# Side-chain changes in a minibinder against a DUF1508 protein

The binder covers a surface of the DUF1508 domain-containing protein from Oribacterium sp. KHPX15 made up of one helix face, neighbouring strand residues and a loop. The binder itself is an 88-residue helical minibinder. All structures here are predicted, and every binding outcome is inferred from them rather than measured.

Target sequence: MGYKYFIKKGGKGYYFGLFPNNNNNQPLAISGDYTTYKEAEEAIVDLKSLMKSSTELFHISKEDTGYFLKLIENDKGIVFHRDIAFPHRYEALHCIERVYKNFDAPLKIK

Starting binder sequence: NKISFIVKFLLNSKNFYLFFSFIFRRVIKIDPADIQELDDYFDKFVELRRRIRRAEDSGDERALRRLIEEFPAAFERFRRFLRRIFSQ

Here is the predicted structure of the unmutated complex.
């Protein structure tokens, strides 16, 4: 079963996503950018802590291009969002459901 | 004031999103035209949850008591909406 955190290097530093185990290209959501790999690792730990809370965590923003999922501003400063719009709200809700079911996934190097 | 089960259930973020994920999937199968009204209810509950959290954070006990009563009333109207849709 099913998901992992995976840290990638992009043009603006390191970021992580919550990916299917067999896929490094289709994350449920991705983070903002971190200067170092270690900062991205620590942010995953912080995200897991936030996800265990019963507080409001996610916002679905309706824009002209569709529905965007993002983590609400939080005291850890974690960004965790979908950078591609969903056509329908139910798709964004389903993505949130999968995040809640899988957020305690391990970090994998590959 | 007594906090209803539905208020406690839907104030939990996981429960809230899983519940509405299920509801949206069912309504879209029956009649996509009802999605707009469902969106309005979803937004109403998002706002009610925010107001409750603000009242908790500021220690405004009077507002909190009013909101805890307002929430189940709003949910009862929503339940009637769902009954109409699912009885078609």
């Amino acid at each position: 079963m099913g998901y992992k955190y995976f840290i990638k290097k992009g043009g603006k530093g390191y970021y992580f996503g919550l990916f299917p185990n067999n896929n490094n290209n289709q994350p449920l959501a991705i983070s903002g950018d971190y200067t170092t790999y270690k900062e991205a690792e620590e942010a995953i730990v912080d995200l897991k802590s936030l996800m265990k809370s019963s507080t409001e965590l996610f916002h679905i923003s309706k824009e002209d291009t569709g529905y965007f999922l993002k983590l609400i501003e939080n005291d850890k400063g974690i960004v965790f969002h979908r950078d591609i719009a969903f056509p329908h709200r139910y798709e964004a809700l389903h993505c949130i459901e999968r995040v809640y079911k899988n957020f305690d996934a391990p970090l994998k190097i590959k | 004031n007594k906090i209803s089960f539905i208020v406690k259930f839907l104030l939990n973020s996981k429960n809230f999103y899983l519940f509405f994920s299920f509801i949206f999937r069912r309504v879209i199968k029956i009649d996509p035209a009802d999605i707009q009204e469902l969106d309005d209810y979803f937004d109403k509950f998002v706002e009610l949850r925010r107001r409750i959290r603000r009242a908790e954070d500021s220690g405004d006990e009077r507002a909190l008591r009013r909101l805890i009563e307002e929430f189940p009333a709003a949910f009862e109207r929503f339940r009637r909406f769902l009954r109409r849709i699912f009885s078609q």

In the starting design, binder helix 2 lies along the target helix from Arg89 to Tyr100 and reaches the target loop at Thr55 and Glu56. Binder helix 3 adds salt bridges to target Arg89 and Glu56. Each variant is made from the best design so far and compared with it.

## Along binder helix 2

For binding to the target, changing Ser13 to Ala and Lys14 to Tyr together is predicted to be highly detrimental. Binder Ser13 originally hydrogen-bonds to the backbone of target Thr55 and Glu56, while Lys14 rests against target Tyr100. The variant cannot be placed reliably on the target. Losing the serine hydroxyl may contribute, but the two effects are not separated.

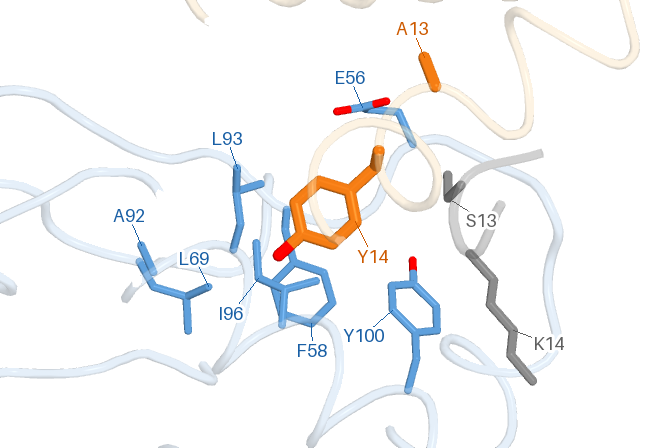
Ser13 to Ala and Lys14 to Tyr are overlaid on the earlier pose, with old side chains gray, new ones orange and target residues, including Glu56 and Tyr100, blue. Each close-up shows one of several predicted models, with close polar atoms joined by dashes; some don't hold up in repeat predictions, and the text doesn't count them.

Once Asn12 to Thr and Arg25 to Asn are introduced, the design is predicted to become a weaker binder. Binder Asn12 has no lasting target contact, whereas Arg25 hydrogen-bonds to target His94 and pairs with Glu97. A short, neutral asparagine probably cannot replace these links, although the variant's placement is uncertain and either change could be responsible.

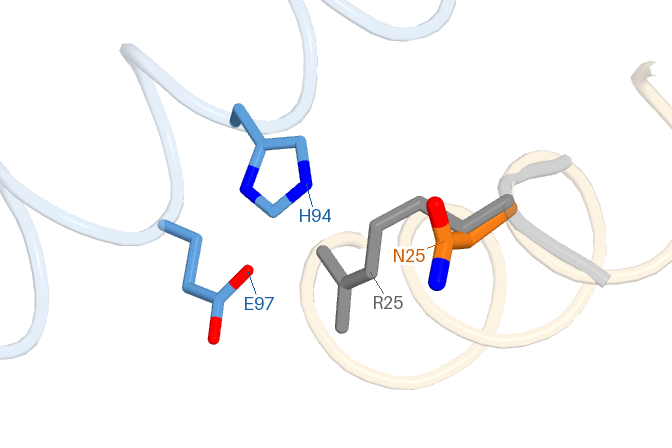
Arg25 to Asn is shown with target His94 and Glu97.

With Phe20 changed to Gln, the modelled interaction with the target weakens sharply. Binder Phe20 only grazes target Leu93, so direct contacts do not explain why no dependable complex emerges. The ring may instead support the binder's own fold.

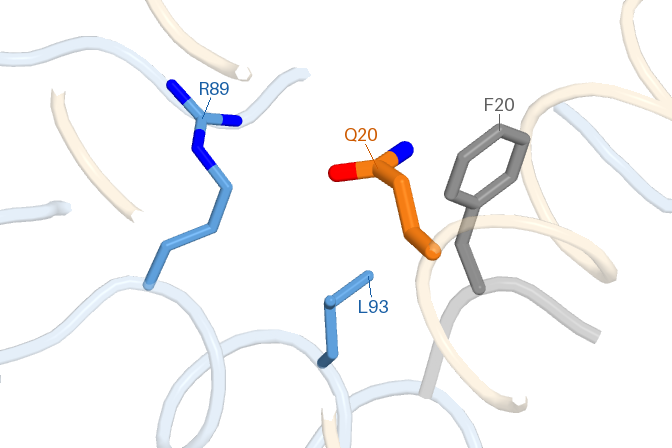
Phe20 to Gln is shown with target Arg89 and Leu93.

Predicted binding strength for the Ser21 to Trp variant is higher than for the starting design. Binder Ser21 touches target Leu93 and hydrogen-bonds to Glu97, while tryptophan spreads across Tyr90, Leu93, His94 and Glu97. Elsewhere, binder Asn12 gains contact with target Thr55, and binder Ser13 gains a hydrogen bond and packing with target Glu56.

Binder Tyr17 loses its hydrogen bond to target Glu56, and binder Arg25 its salt bridge to target Glu97. The broad indole ring plausibly covers enough of the target helix to outweigh these losses. Trp21 is carried forward.

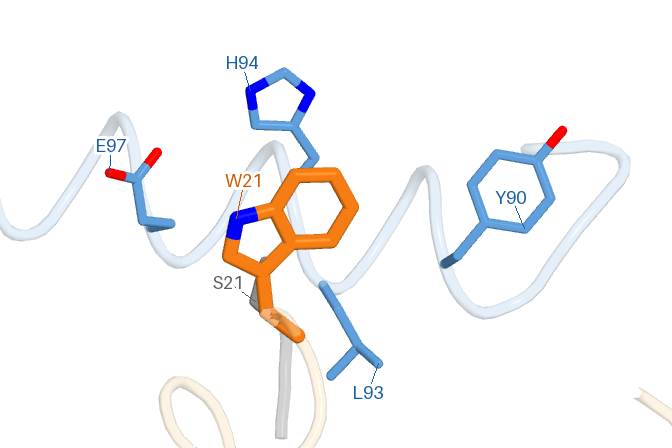
Ser21 to Trp is shown with target Tyr90, Leu93, His94 and Glu97.

The binder bearing Phe20 to Gln, now alongside Trp21, is expected to engage the target far less tightly than the best design so far. Phe20 again makes only marginal contact with target Leu93, and the variant again lacks a reliable placement. Trp21 apparently cannot compensate for whatever the phenyl ring provides.

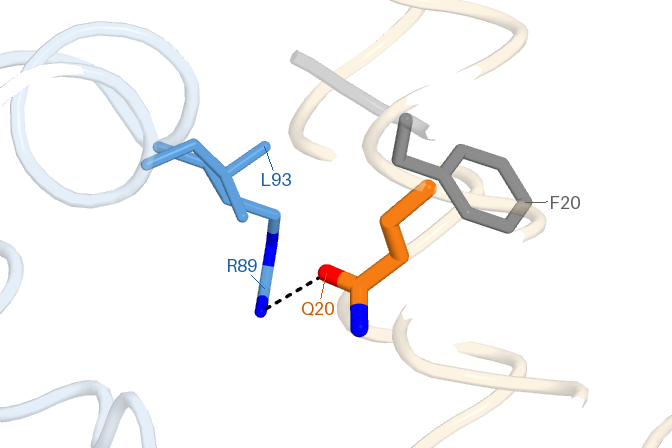
Phe20 to Gln appears beside target Arg89 and Leu93.

## Facing the target helix and Glu56

Changing Trp21 to Leu is computed to be strongly detrimental to binding. The indole spans target Tyr90, Leu93, His94 and Glu97, whereas the leucine variant has no well-defined bound arrangement. Hydrophobic character alone seems insufficient here.

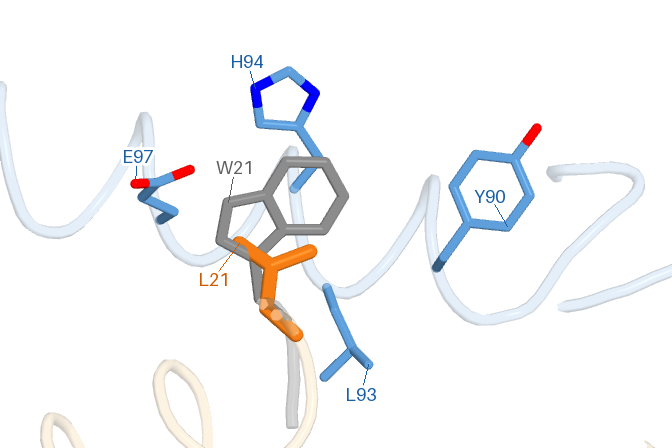
Trp21 to Leu is shown with target Tyr90, Leu93, His94 and Glu97.

Once Arg49 to Tyr is introduced in helix 3, the design becomes a much weaker binder in the prediction. Binder Arg49 forms a salt bridge with target Glu56 in the starting design but only brushes it in the best design so far. Removing a positive charge near that carboxylate may matter, though so slight a contact hardly explains why the variant cannot be placed with confidence.

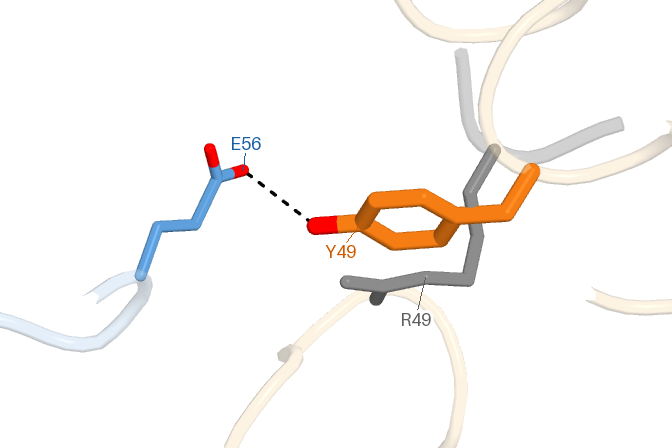
Arg49 to Tyr is shown with target Glu56.

With Trp21 changed to Glu, the predicted interaction weakens. Glutamate still contacts target Leu93, His94 and Glu97 and adds a hydrogen bond to His94. However, it no longer reaches Tyr90 and puts a negative charge near Glu97, while binder Asn12 loses contact with target Thr55. Reduced coverage and charge repulsion probably outweigh the new bond.

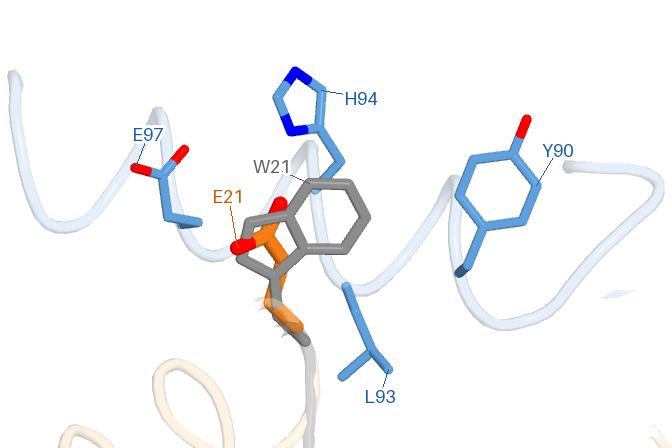
Trp21 to Glu is shown with target Tyr90, Leu93, His94 and Glu97.

Computed binding strength for the Trp21 to Gln variant is far lower than for the best design so far. The ring's packing on the target helix is removed, and no reliable arrangement replaces it. Neutral glutamine fares worse than glutamate, so repulsion from target Glu97 cannot be the only consideration at this position.

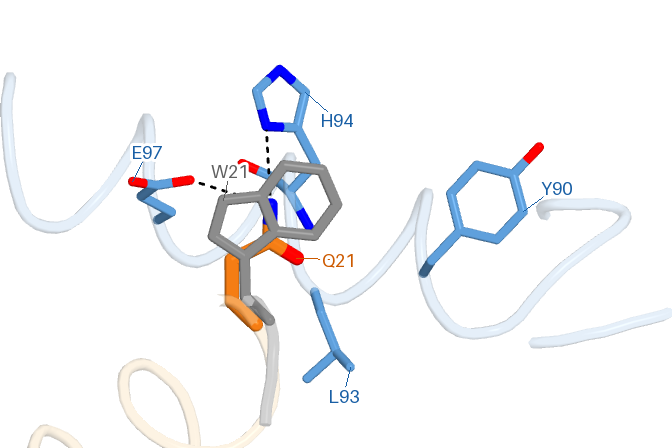
Trp21 to Gln is shown with target Tyr90, Leu93, His94 and Glu97.

The binder bearing Trp21 to Asn is predicted to engage the target much less tightly than the best design so far. Its placement is uncertain, and a short amide is unlikely to span target Tyr90 to Glu97 as the indole does. Size is only a partial explanation, since the still smaller serine supports a defined complex.

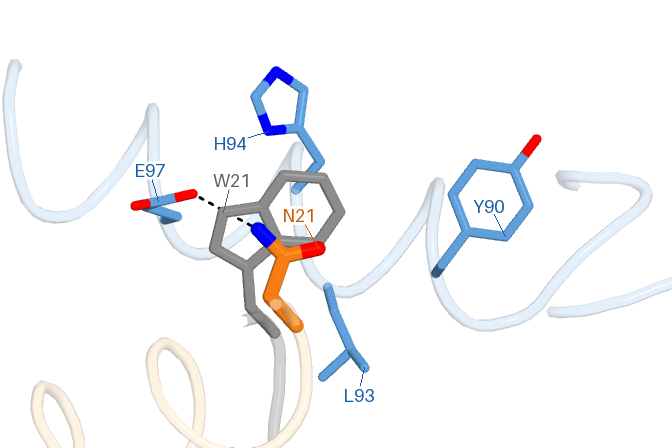
Trp21 to Asn is shown with target Tyr90, Leu93, His94 and Glu97.

## The start of helix 2 and the flanking binder segments

For binding to the target, Ser13 to Ala alone is predicted to be very detrimental. In the best design so far, binder Ser13 hydrogen-bonds to the backbone of target Thr55 and to Glu56. Alanine lacks the hydroxyl, and the variant has no dependable position on the target. This suggests that the small polar group helps fasten helix 2 to the target loop.

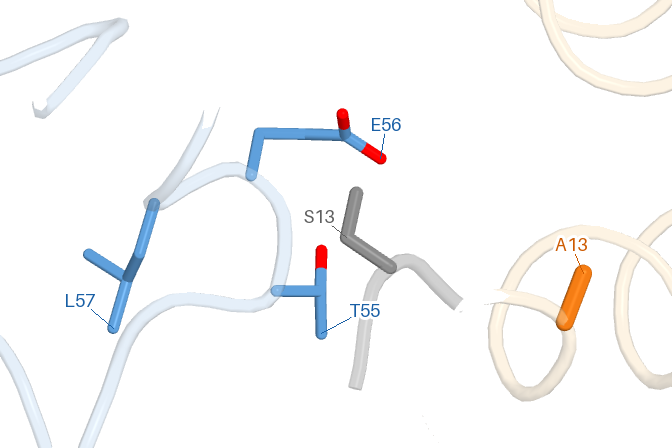
Ser13 to Ala is overlaid on the earlier pose beside target Thr55, Glu56 and Leu57.

Once Lys14 to Arg and Trp21 to Leu are introduced, the design is expected to become a far weaker binder. Arg14 keeps the lysine's contact with target Tyr100, and binder Arg25 regains its salt bridge to target Glu97. Leu21 meets target Leu93, His94 and Glu97 but misses Tyr90. That smaller footprint fits the earlier leucine result, although Arg14 may also contribute.

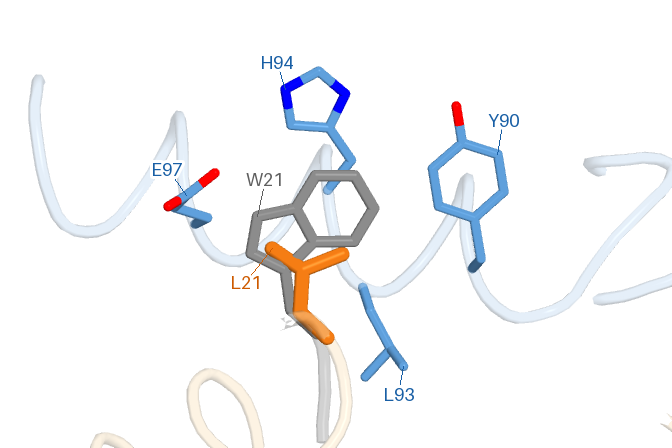
Trp21 to Leu appears beside target Tyr90, Leu93, His94 and Glu97.

With Leu11 to Ser in helix 1 and Val46 to Glu in helix 3, the modelled interaction weakens greatly. Binder Leu11 scarcely reaches target Glu56, and Val46 has no consistent target contact, so the interface does not explain the variant's uncertain placement. Replacing two nonpolar side chains with polar ones might disturb packing within the binder.

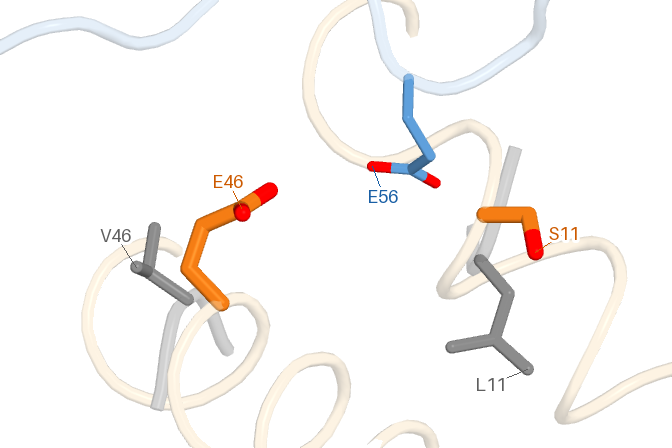
Leu11 to Ser and Val46 to Glu are overlaid on the earlier pose with target Glu56.

Predicted binding strength for the variant combining Lys14 to Arg with Val46 to Glu is much lower than for the best design so far. Of the original residues, only Lys14 has a steady contact, against target Tyr100. No trustworthy complex is obtained, and the loss cannot be assigned to either change.

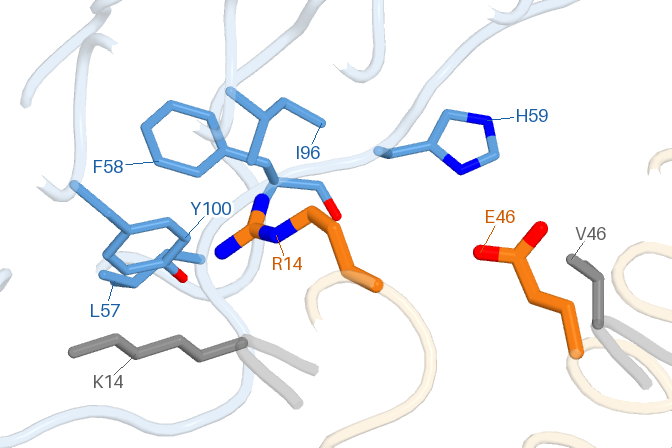
Lys14 to Arg and Val46 to Glu are overlaid on the earlier pose with target residues including Phe58, Ile96 and Tyr100.

The binder bearing Val46 to Glu and Arg50 to Gln is predicted to engage the target far more tightly than the best design so far. Neither helix 3 position contacts the target steadily, before or after. The differences appear in helix 2, where binder Lys14 takes over from Ser13 a backbone-to-backbone hydrogen bond with target Thr55 and also packs against that residue. The backbone of Ser13 now bonds to target Glu56.

The pair may act indirectly, by adjusting how helix 2 meets the loop, but neither change can be credited alone. Both are carried forward with Trp21.

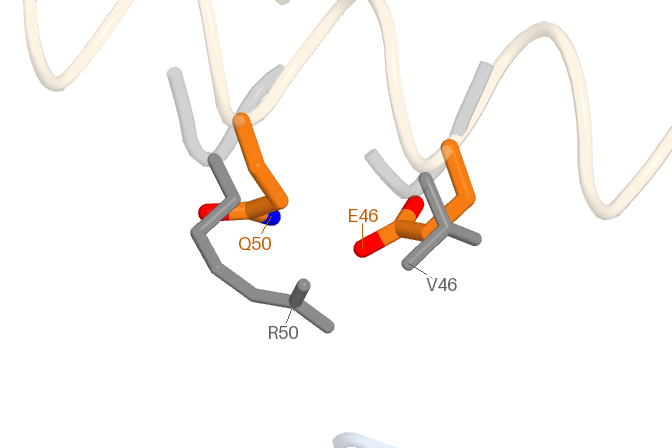
Val46 to Glu and Arg50 to Gln are shown, with no target residue near enough to be drawn.

On this background, Lys14 to Arg is computed to be highly detrimental to binding. Lysine lies against target Thr55 and Tyr100 and makes the backbone bond to Thr55, whereas arginine only skims Glu56, Leu93, Ile96 and Tyr100. Because the charge is preserved, the bulkier guanidinium group probably fits this site less well.

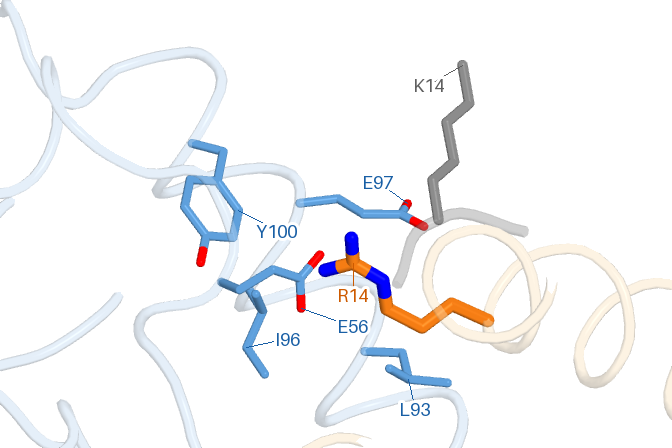
Lys14 to Arg is shown with the old binder overlaid on the new pose, near target Glu56, Leu93, Ile96, Glu97 and Tyr100.

Once Ser4 to Asp and Lys14 to Arg are introduced, the design is predicted to become a much weaker binder. Ser4 sits in a binder loop without lasting target contact, while Lys14 holds target Thr55 and Tyr100. The variant cannot be positioned reliably. Arg14 could account for the loss, given its result alone, and Asp4 brings no evident rescue.

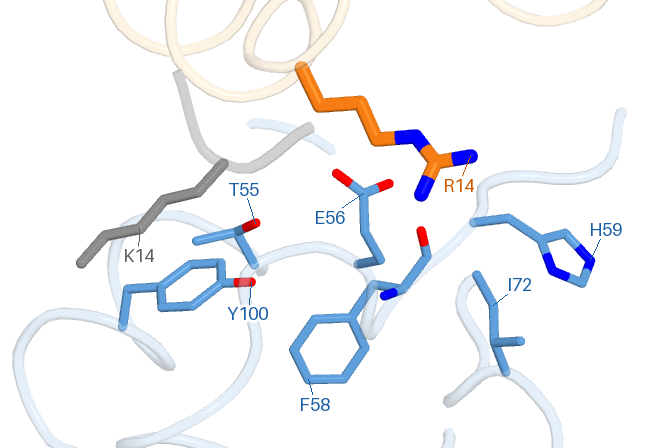
Lys14 to Arg is overlaid on the earlier pose near target residues including Thr55, Glu56 and Tyr100.

## The whole interface

The best design overall carries Ser21 to Trp, Val46 to Glu and Arg50 to Gln. Its predicted binding is far better than that of the starting design, and its interface is modelled with confidence.

Final binder sequence: NKISFIVKFLLNSKNFYLFFWFIFRRVIKIDPADIQELDDYFDKFEELRQRIRRAEDSGDERALRRLIEEFPAAFERFRRFLRRIFSQ

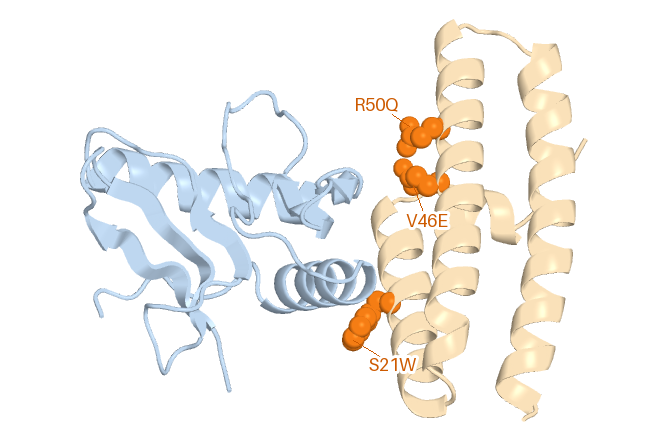
The final complex is shown with the target pale blue, the binder pale orange and the side chains that differ from the start as orange spheres.

Against the target helix, the predictions favor tryptophan at binder position 21, covering target Tyr90, Leu93, His94 and Glu97. At the target loop, they favor a small hydroxyl side chain at binder position 13 and lysine at 14. They also favor Glu46 and Gln50 as a pair, although neither contacts the target steadily.

Other contacts are present in the model but untested by substitution. Binder Tyr17 lies against target Phe58, Leu93 and Ile96, and binder Phe24, Ile28, Ile35 and Phe42 supply nonpolar packing around target Arg89, Tyr90 and Leu93. Binder Asp39 and Asp43 pair with target Arg89, and binder Arg53 with target Glu56.

The predictions disfavor leucine, glutamate or an amide at binder position 21, alanine at 13 and even the conservative arginine at 14. They also argue for keeping Phe20 and Arg49, where the replacements tried are costly although the original side chains make little contact with the target.